Mutating a minibinder against a protein tyrosine phosphatase

A tryptophan in a loop, offering a broad ring to pack against, was the most distinctive residue of the site on this Hyphomicrobiales protein tyrosine phosphatase. Other loops contributed an aspartate and two adjacent tyrosines.

Target sequence: MTAQPKTSILFVCLGNICRSPLAEGVFGHVLEEHGTRGGFLLDSAGTGGWHIGSPPDRRSIAVAARNGLDISGLRARKIMADDFHRFDIILGMDRANVADLQRIAPAPTRAKIHLYLDFAQGRASDVPDPYYGDAKDFENVYRMIRNASESLAGRLPDRAPAPESGQASSTM

Starting binder, 79 residues: SKLTREEMKHALAHLGNQSEQRAGPHLPRHDSLMKRILATDDDGELAALARDFVAVVEAIGGLSASEKKGIRKIKKSLQ

Backbone model:
């Protein structure tokens, strides 16, 4: 068996502490449930630099933990110019994130940038920013991200990695 | 309940990031206030700057539901 090229996905919100690390963690978990995690390289970043080095917001950690996920090892970082070259798909959690990404992206890379719920589910809508909210707002964001992650996993097999057929025969 | 100094700075910075693209003619004051907010270690100065910054964001207009909630939370902490 030979390694396949991975599909690389970057999840982006404002601070990289509430929404995008949750999207990264939940999608990784959904892919593990489907047995397809190994085909993906996942990361998250923020359009702002206020939280660089911080773990996710305690409320995001808590909602993930209640649903069997540990995201506490993730660390916030700011999006970098190289991210637009490193990643195949760049998903802004809301329209403001997408606008920020479009503004800073080199022109040839702008086609990689999509609205998260639109790309995952065909819903031209935002994952709302829960920063000023309470536990209910974080629970709602988790549910939105979980549902979108299921849809995204189903959608992405149509973007199959490069075939293995030219490298080594399978011995099945 | 009351925000700590760092929580207040984070809340104000988040509000600033949300509103910056709409700032238009308000951008110089928006930027100037945010610089001072980040630099201060005086709770009284931070409170005054916070009130001024919220007023700038309100004057920009076009507030999202999240921004309105943030402004209410900040104002409550300043009382």
């Amino acid at each position: 068996m030979t390694a396949q090229p991975k599909t690389s996905i970057l999840f982006v919100c404002l601070g990289n502490i509430c929404r995008s690390p949750l999207a990264e963690g939940v999608f990784g978990h959904v892919l593990e449930e489907h047995g397809t995690r190994g085909g993906f390289l996942l990361d998250s970043a923020g359009t702002g630099g206020w939280h660089i080095g911080s773990p996710p917001d305690r409320r995001s950690i808590a909602v993930a933990a209640r649903n069997g996920l540990d995201i506490s090892g993730l660390r916030a970082r700011k999006i970098m110019a190289d991210d637009f070259h490193r990643f195949d798909i760049i998903l802004g959690m809301d329209r403001a994130n997408v606008a920020d990404l479009q503004r800073i992206a080199p022109a040839p890379t702008r086609a990689k940038i999509h609205l998260y719920l639109d790309f995952a589910q065909g819903r031209a809508s935002d994952v709302p920013d829960p920063y000023y909210g309470d536990a209910k707002d974080f629970e709602n964001v988790y549910r939105m991200i979980r549902n979108a992650s299921e849809s995204l996993a189903g959608r992405l097999p149509d973007r199959a990695p490069a075939p293995e057929s030219g490298q080594a025969s399978s011995t099945m | 309940s009351k925000l700590t100094r760092e929580e207040m700075k984070h809340a104000l910075a988040h509000l600033g990031n949300q509103s910056e693209q709409r700032a238009g003619p308000h951008l110089p004051r928006h930027d100037s206030l945010m610089k001072r907010i980040l630099a201060t270690d005086d709770d009284g100065e931070l409170a005054a700057l916070a009130r001024d910054f919220v007023a700038v964001v309100e004057a920009i207009g076009g507030l999202s539901a999240s921004e309105k909630k943030g402004i209410r939370k900040i104002k409550k902490s300043l009382q």

All structures were computed, and each change in binding reflects how a prediction rated the variant's interface, not a measurement. Mutations were made in the binder, always on the template, the best design so far.

The first variant changed H to M at position 10 in helix 1 and G to L at position 70 in helix 4. H10 had grazed target H51 and Y131, and G70 target Y132. The pair was predicted to impair binding severely. No reliable pose emerged, so neither mutation could be singled out.

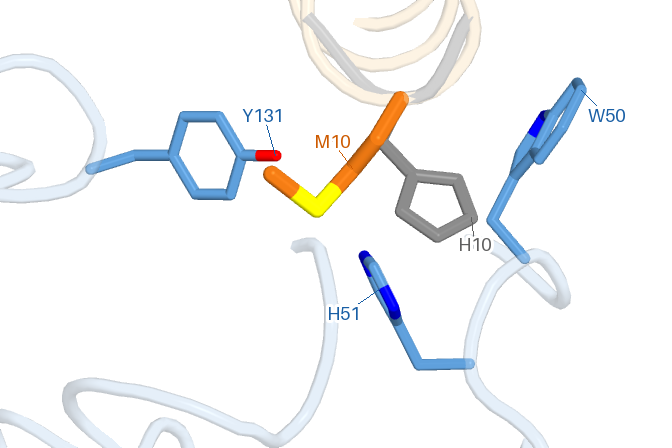
H to M at position 10, overlaid on the template pose near target W50, H51 and Y131, with the old side chain gray, the new one orange and target residues blue. Throughout, dashed lines are the polar contacts of just the one model drawn; the text counts only contacts that most of the models share.

Next came L to V at position 38 in helix 2 and K to R at position 69 in helix 4. L38 had packed on target W50, while K69 lay against target Y132 and formed a salt bridge with target D137. This variant was expected to be a weaker binder. Both replacements kept those contacts, and R69 added a hydrogen bond to the Y132 backbone, but the pose shifted, perhaps to a poorer fit.

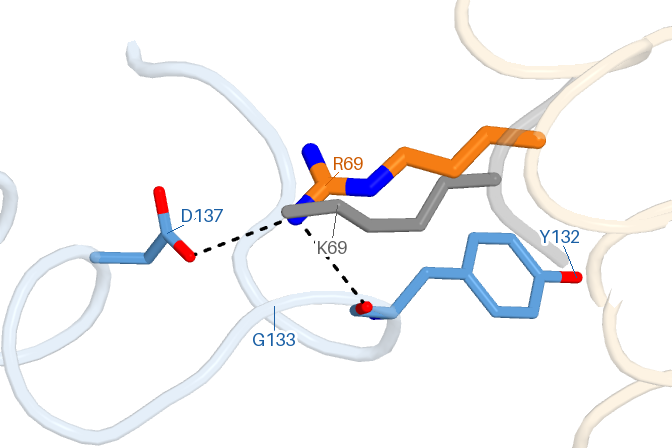
K to R at position 69, with target Y132, G133 and D137.

N to Q at position 17 was paired with M to E at position 34. N17 had rested on target L14, and M34 had brushed target W50. Predicted binding weakened. Q17 added packing on target G48 and W50 and hydrogen bonds to the backbone of target G49 and W50, so the contacts did not explain the loss. A charge beside the ring at position 34 may have cost something.

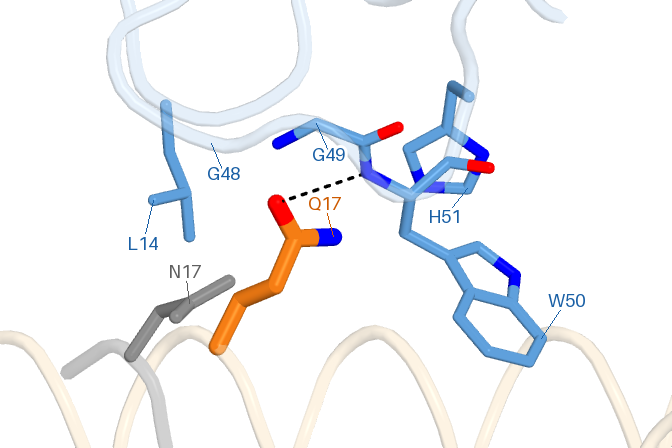
N to Q at position 17, with target L14, G48, G49, W50 and H51.

S to Q at position 66 lengthened a side chain that had only skimmed target D129 and Y132. The mutation was predicted to impair binding. Q66 packed on D129 and hydrogen-bonded to its backbone, which left the loss unexplained.

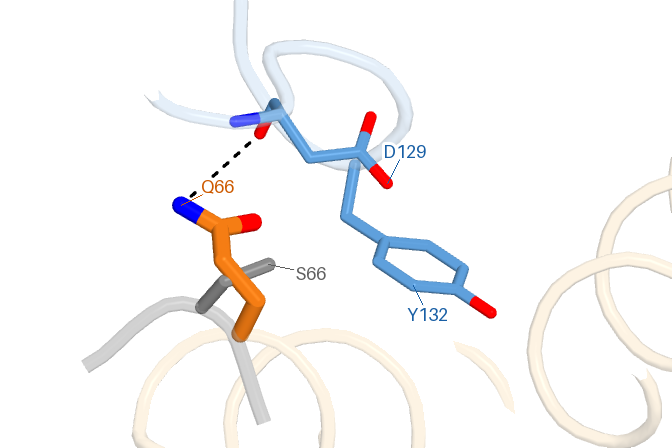
S to Q at position 66, with target D129 and Y132.

Another variant combined A to V at position 13, which packed on target W50, with K to N at position 69, the partner of target Y132 and D137. A weaker binder was expected. V13 still met W50, but the short, neutral N69 held no steady contact. Losing the lysine's reach and charge was a plausible cause, though not an isolated one.

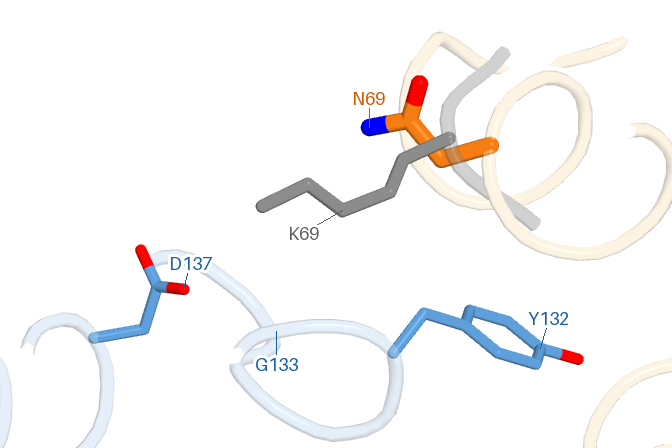
K to N at position 69, with target Y132, G133 and D137.

A to G at position 13 removed the methyl group resting on target W50. Predicted binding was essentially unchanged, and the template was kept. G13 hardly reached the ring, while binder H14 gained a hydrogen bond to target H51. The methyl seemed dispensable.

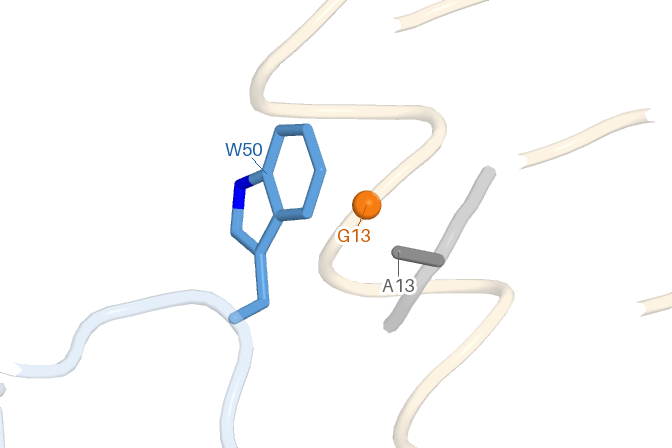
A to G at position 13, with target W50.

In helix 4, S to E at position 66 accompanied K to I at position 73. Both old residues had lightly touched target Y132, and S66 also target D129. The variant was expected to be a much weaker binder. Its pose was uncertain, though repulsion between E66 and D129 may have contributed.

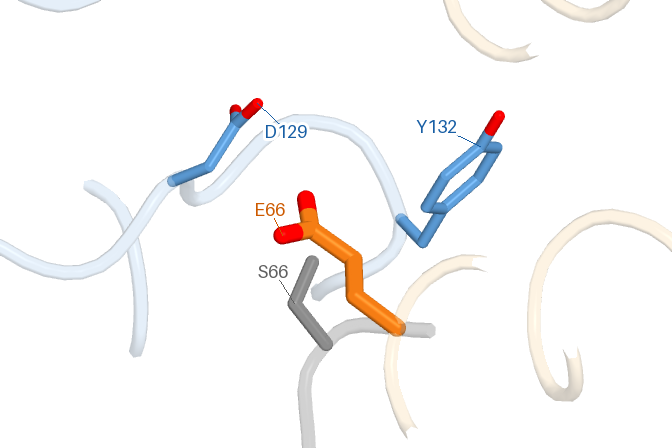
S to E at position 66, with target D129 and Y132.

L to G at position 38 removed a side chain packed on target W50, and G to N at position 70 added one where the binder grazed target Y132. Together they were predicted to impair binding greatly. The model found no dependable pose. Lost packing or crowding at position 70 could have been responsible.

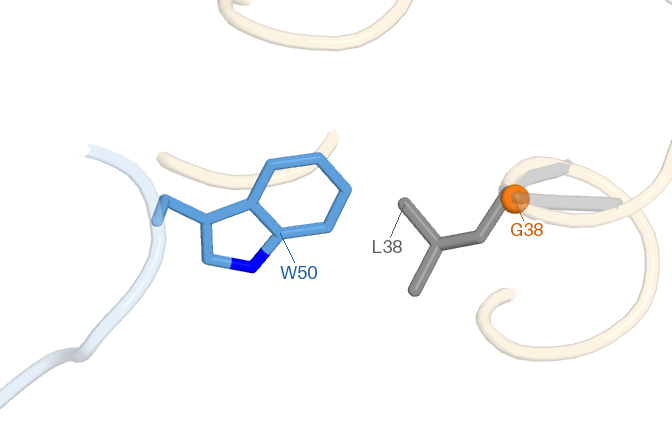
L to G at position 38, overlaid on the template pose beside target W50.

A to D at position 13 and K to E at position 73 placed acids where the binder had packed on target W50 and brushed target Y132, respectively. The prediction was for weaker binding. D13 stayed against W50, but binder L38 lost the ring and E73 made no lasting contact. A carboxylate, costly to strip of water, may have suited that aromatic surface poorly.

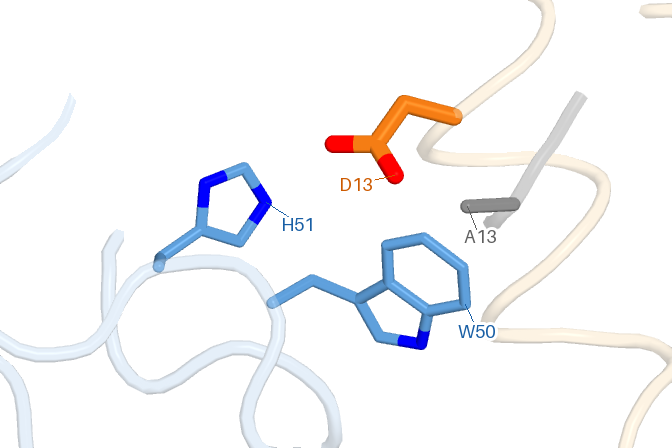
A to D at position 13, with target W50 and H51.

H to K at position 14 came with S to G at position 66. H14 had hydrogen-bonded to target D129 and packed on target Y131 and Y132, whereas S66 had barely reached that loop. Predicted binding fell sharply, and no pose could be trusted. Lysine lacks the compact ring that served both roles, although the glycine may have shared the blame.

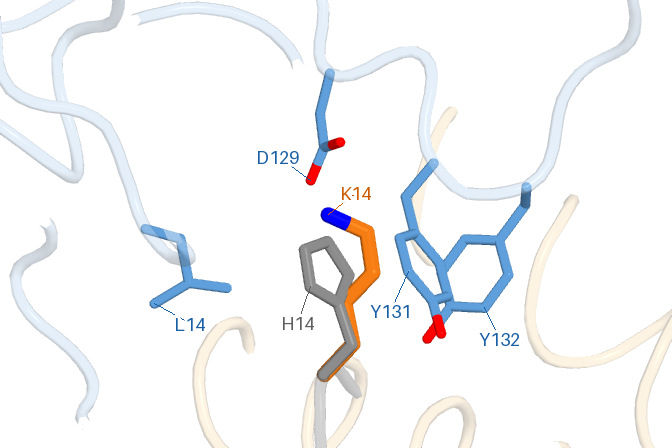
H to K at position 14, overlaid on the template pose near target L14, D129, Y131 and Y132.

A to L at position 11 was tested with K to F at position 73. A11 had made a backbone hydrogen bond to target Y132, which K73 grazed. A far weaker binder was expected. The placement was unreliable, possibly because bulky groups crowded the tyrosine.

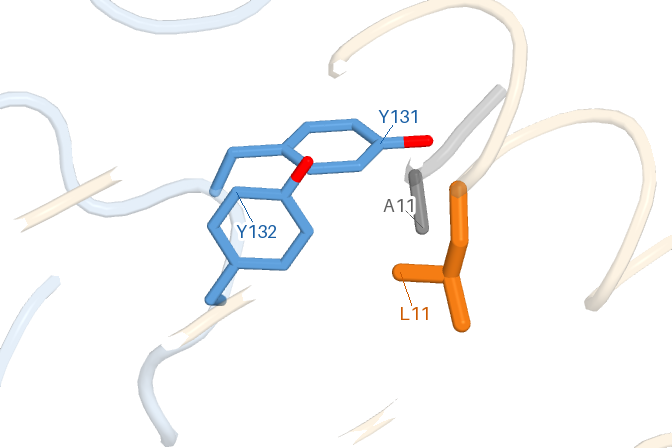
A to L at position 11, with target Y131 and Y132.

G to A at position 16 added a methyl group in helix 1, where glycine had made no steady contact. This was predicted to improve binding greatly, and the variant became the template. A16 packed on target W50. Binder H10 and Q18 gained hydrogen bonds to target Y131 and Y132, respectively, while A11 lost its bond to Y132. Alanine probably both filled space beside the ring and steadied the helix.

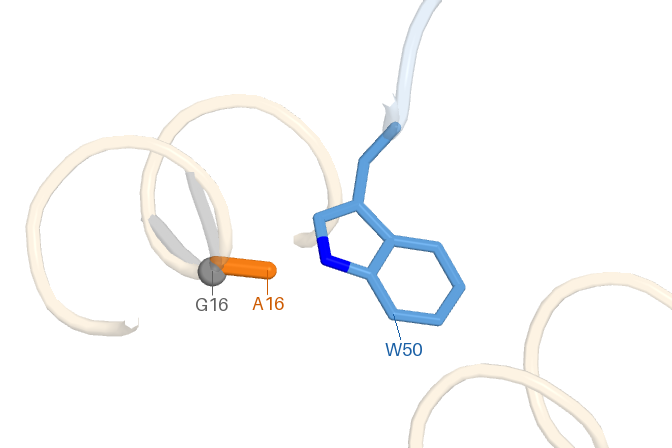
G to A at position 16 beside target W50, with the old binder overlaid on the new pose.

L to N at position 15 replaced a leucine that only brushed target Y132 in this template. The variant was expected to bind much more weakly. N15 made a backbone hydrogen bond to Y132, and binder Q18 lost its bond there. These small changes hardly explained the drop; asparagine, a poor helix former, may have unsettled helix 1.

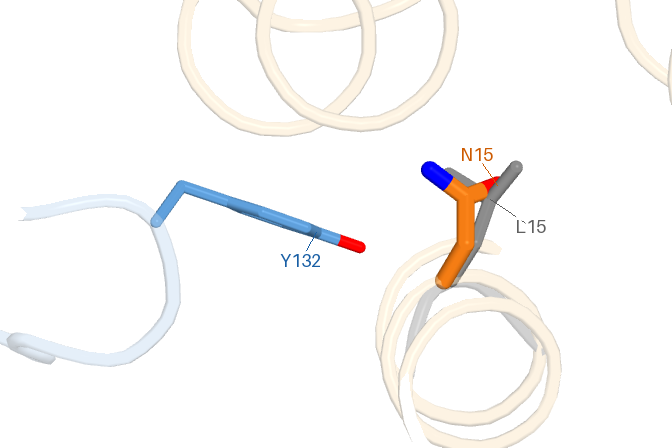
L to N at position 15, with target Y132.

H to S at position 10 was combined with Q to L at position 18. H10 had packed on and hydrogen-bonded to target H51 and Y131; Q18 had packed on target L14 and bonded to target Y132. A stronger binder was expected, and both mutations entered the template. S10 kept the bonds to Y131, and L18 lay against target L14. Binder A11 regained its bond to Y132, and H14 gained one to H51. Either the smaller serine or the hydrophobic leucine may have seated the helix better.

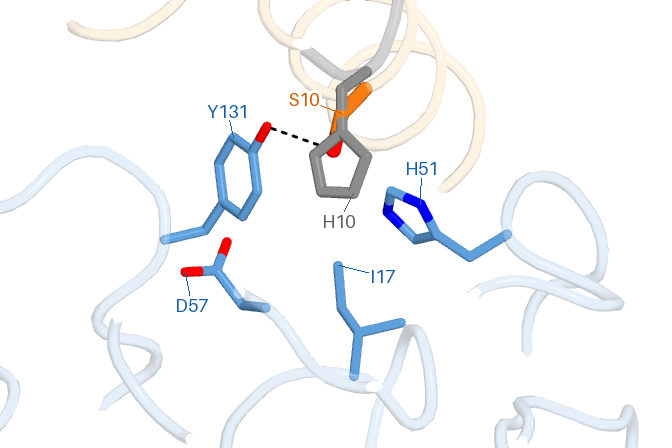
H to S at position 10, with target I17, H51, D57 and Y131.

K to Y at position 35 altered a helix 2 residue packed on target W50. Predicted binding hardly moved, so the lysine stayed. Y35 also packed on W50, while binder Q21 lost a hydrogen bond to target R103. The aromatic ring apparently offered no net advantage.

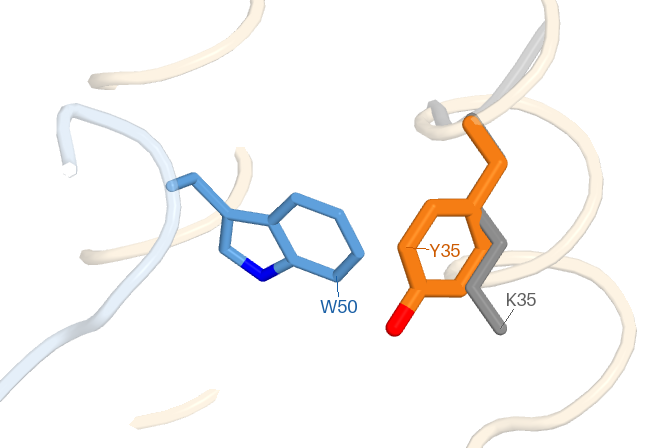
K to Y at position 35, with target W50.

S to Q at position 10 was joined by E to F at position 20. S10 had hydrogen-bonded to target Y131, and E20 to target W50. The pair was predicted to impair binding. Q10 reached target I17 and D57 and kept a bond to Y131 but lost the backbone one, while F20 packed on target G48 and gave up the W50 bond. Either loss may have outweighed the new contacts.

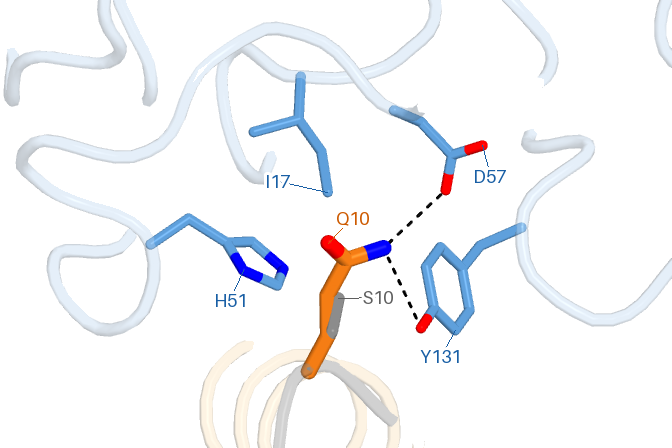
S to Q at position 10, with target I17, H51, D57 and Y131.

The best design carried S10, A16 and L18. Its interface was confidently modelled, and it was expected to be a much stronger binder than the start.

Final binder: SKLTREEMKSALAHLANLSEQRAGPHLPRHDSLMKRILATDDDGELAALARDFVAVVEAIGGLSASEKKGIRKIKKSLQ

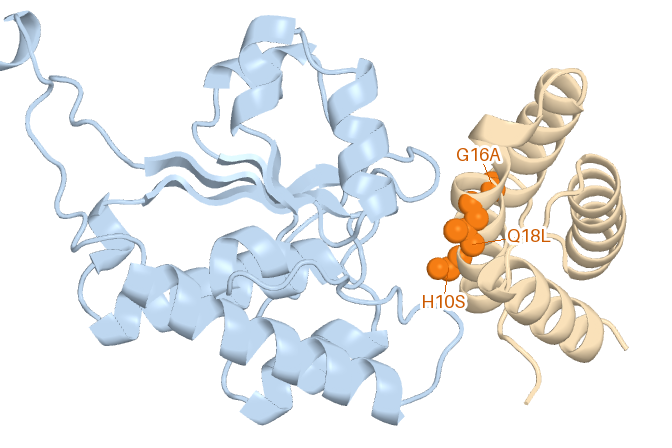
The final complex, target pale blue and binder pale orange, with side chains that differ from the start as orange spheres.

The predictions favored a binder that surrounded target W50, with small residues at positions 13 and 16, packing from D31, M34, K35 and L38, and hydrogen bonds from N17 and E20. Alanine at 16 was the clearest gain. Along the target's D129, Y131 and Y132 loop, they favored serine at 10, alanine at 11, histidine at 14 and leucine at 15, with lysines at 69 and 73 against Y132. Leucine at 18 suited target L14, and Q21 bonded to target D100 and R103.

The changes to avoid were asparagine at 15 and glutamine at 66 and, on the less certain evidence of paired mutations, bulk at 11 or 70, acids at 13 or 34, and shorter side chains at 38 or 69. Extra contacts alone did not reliably improve predicted binding.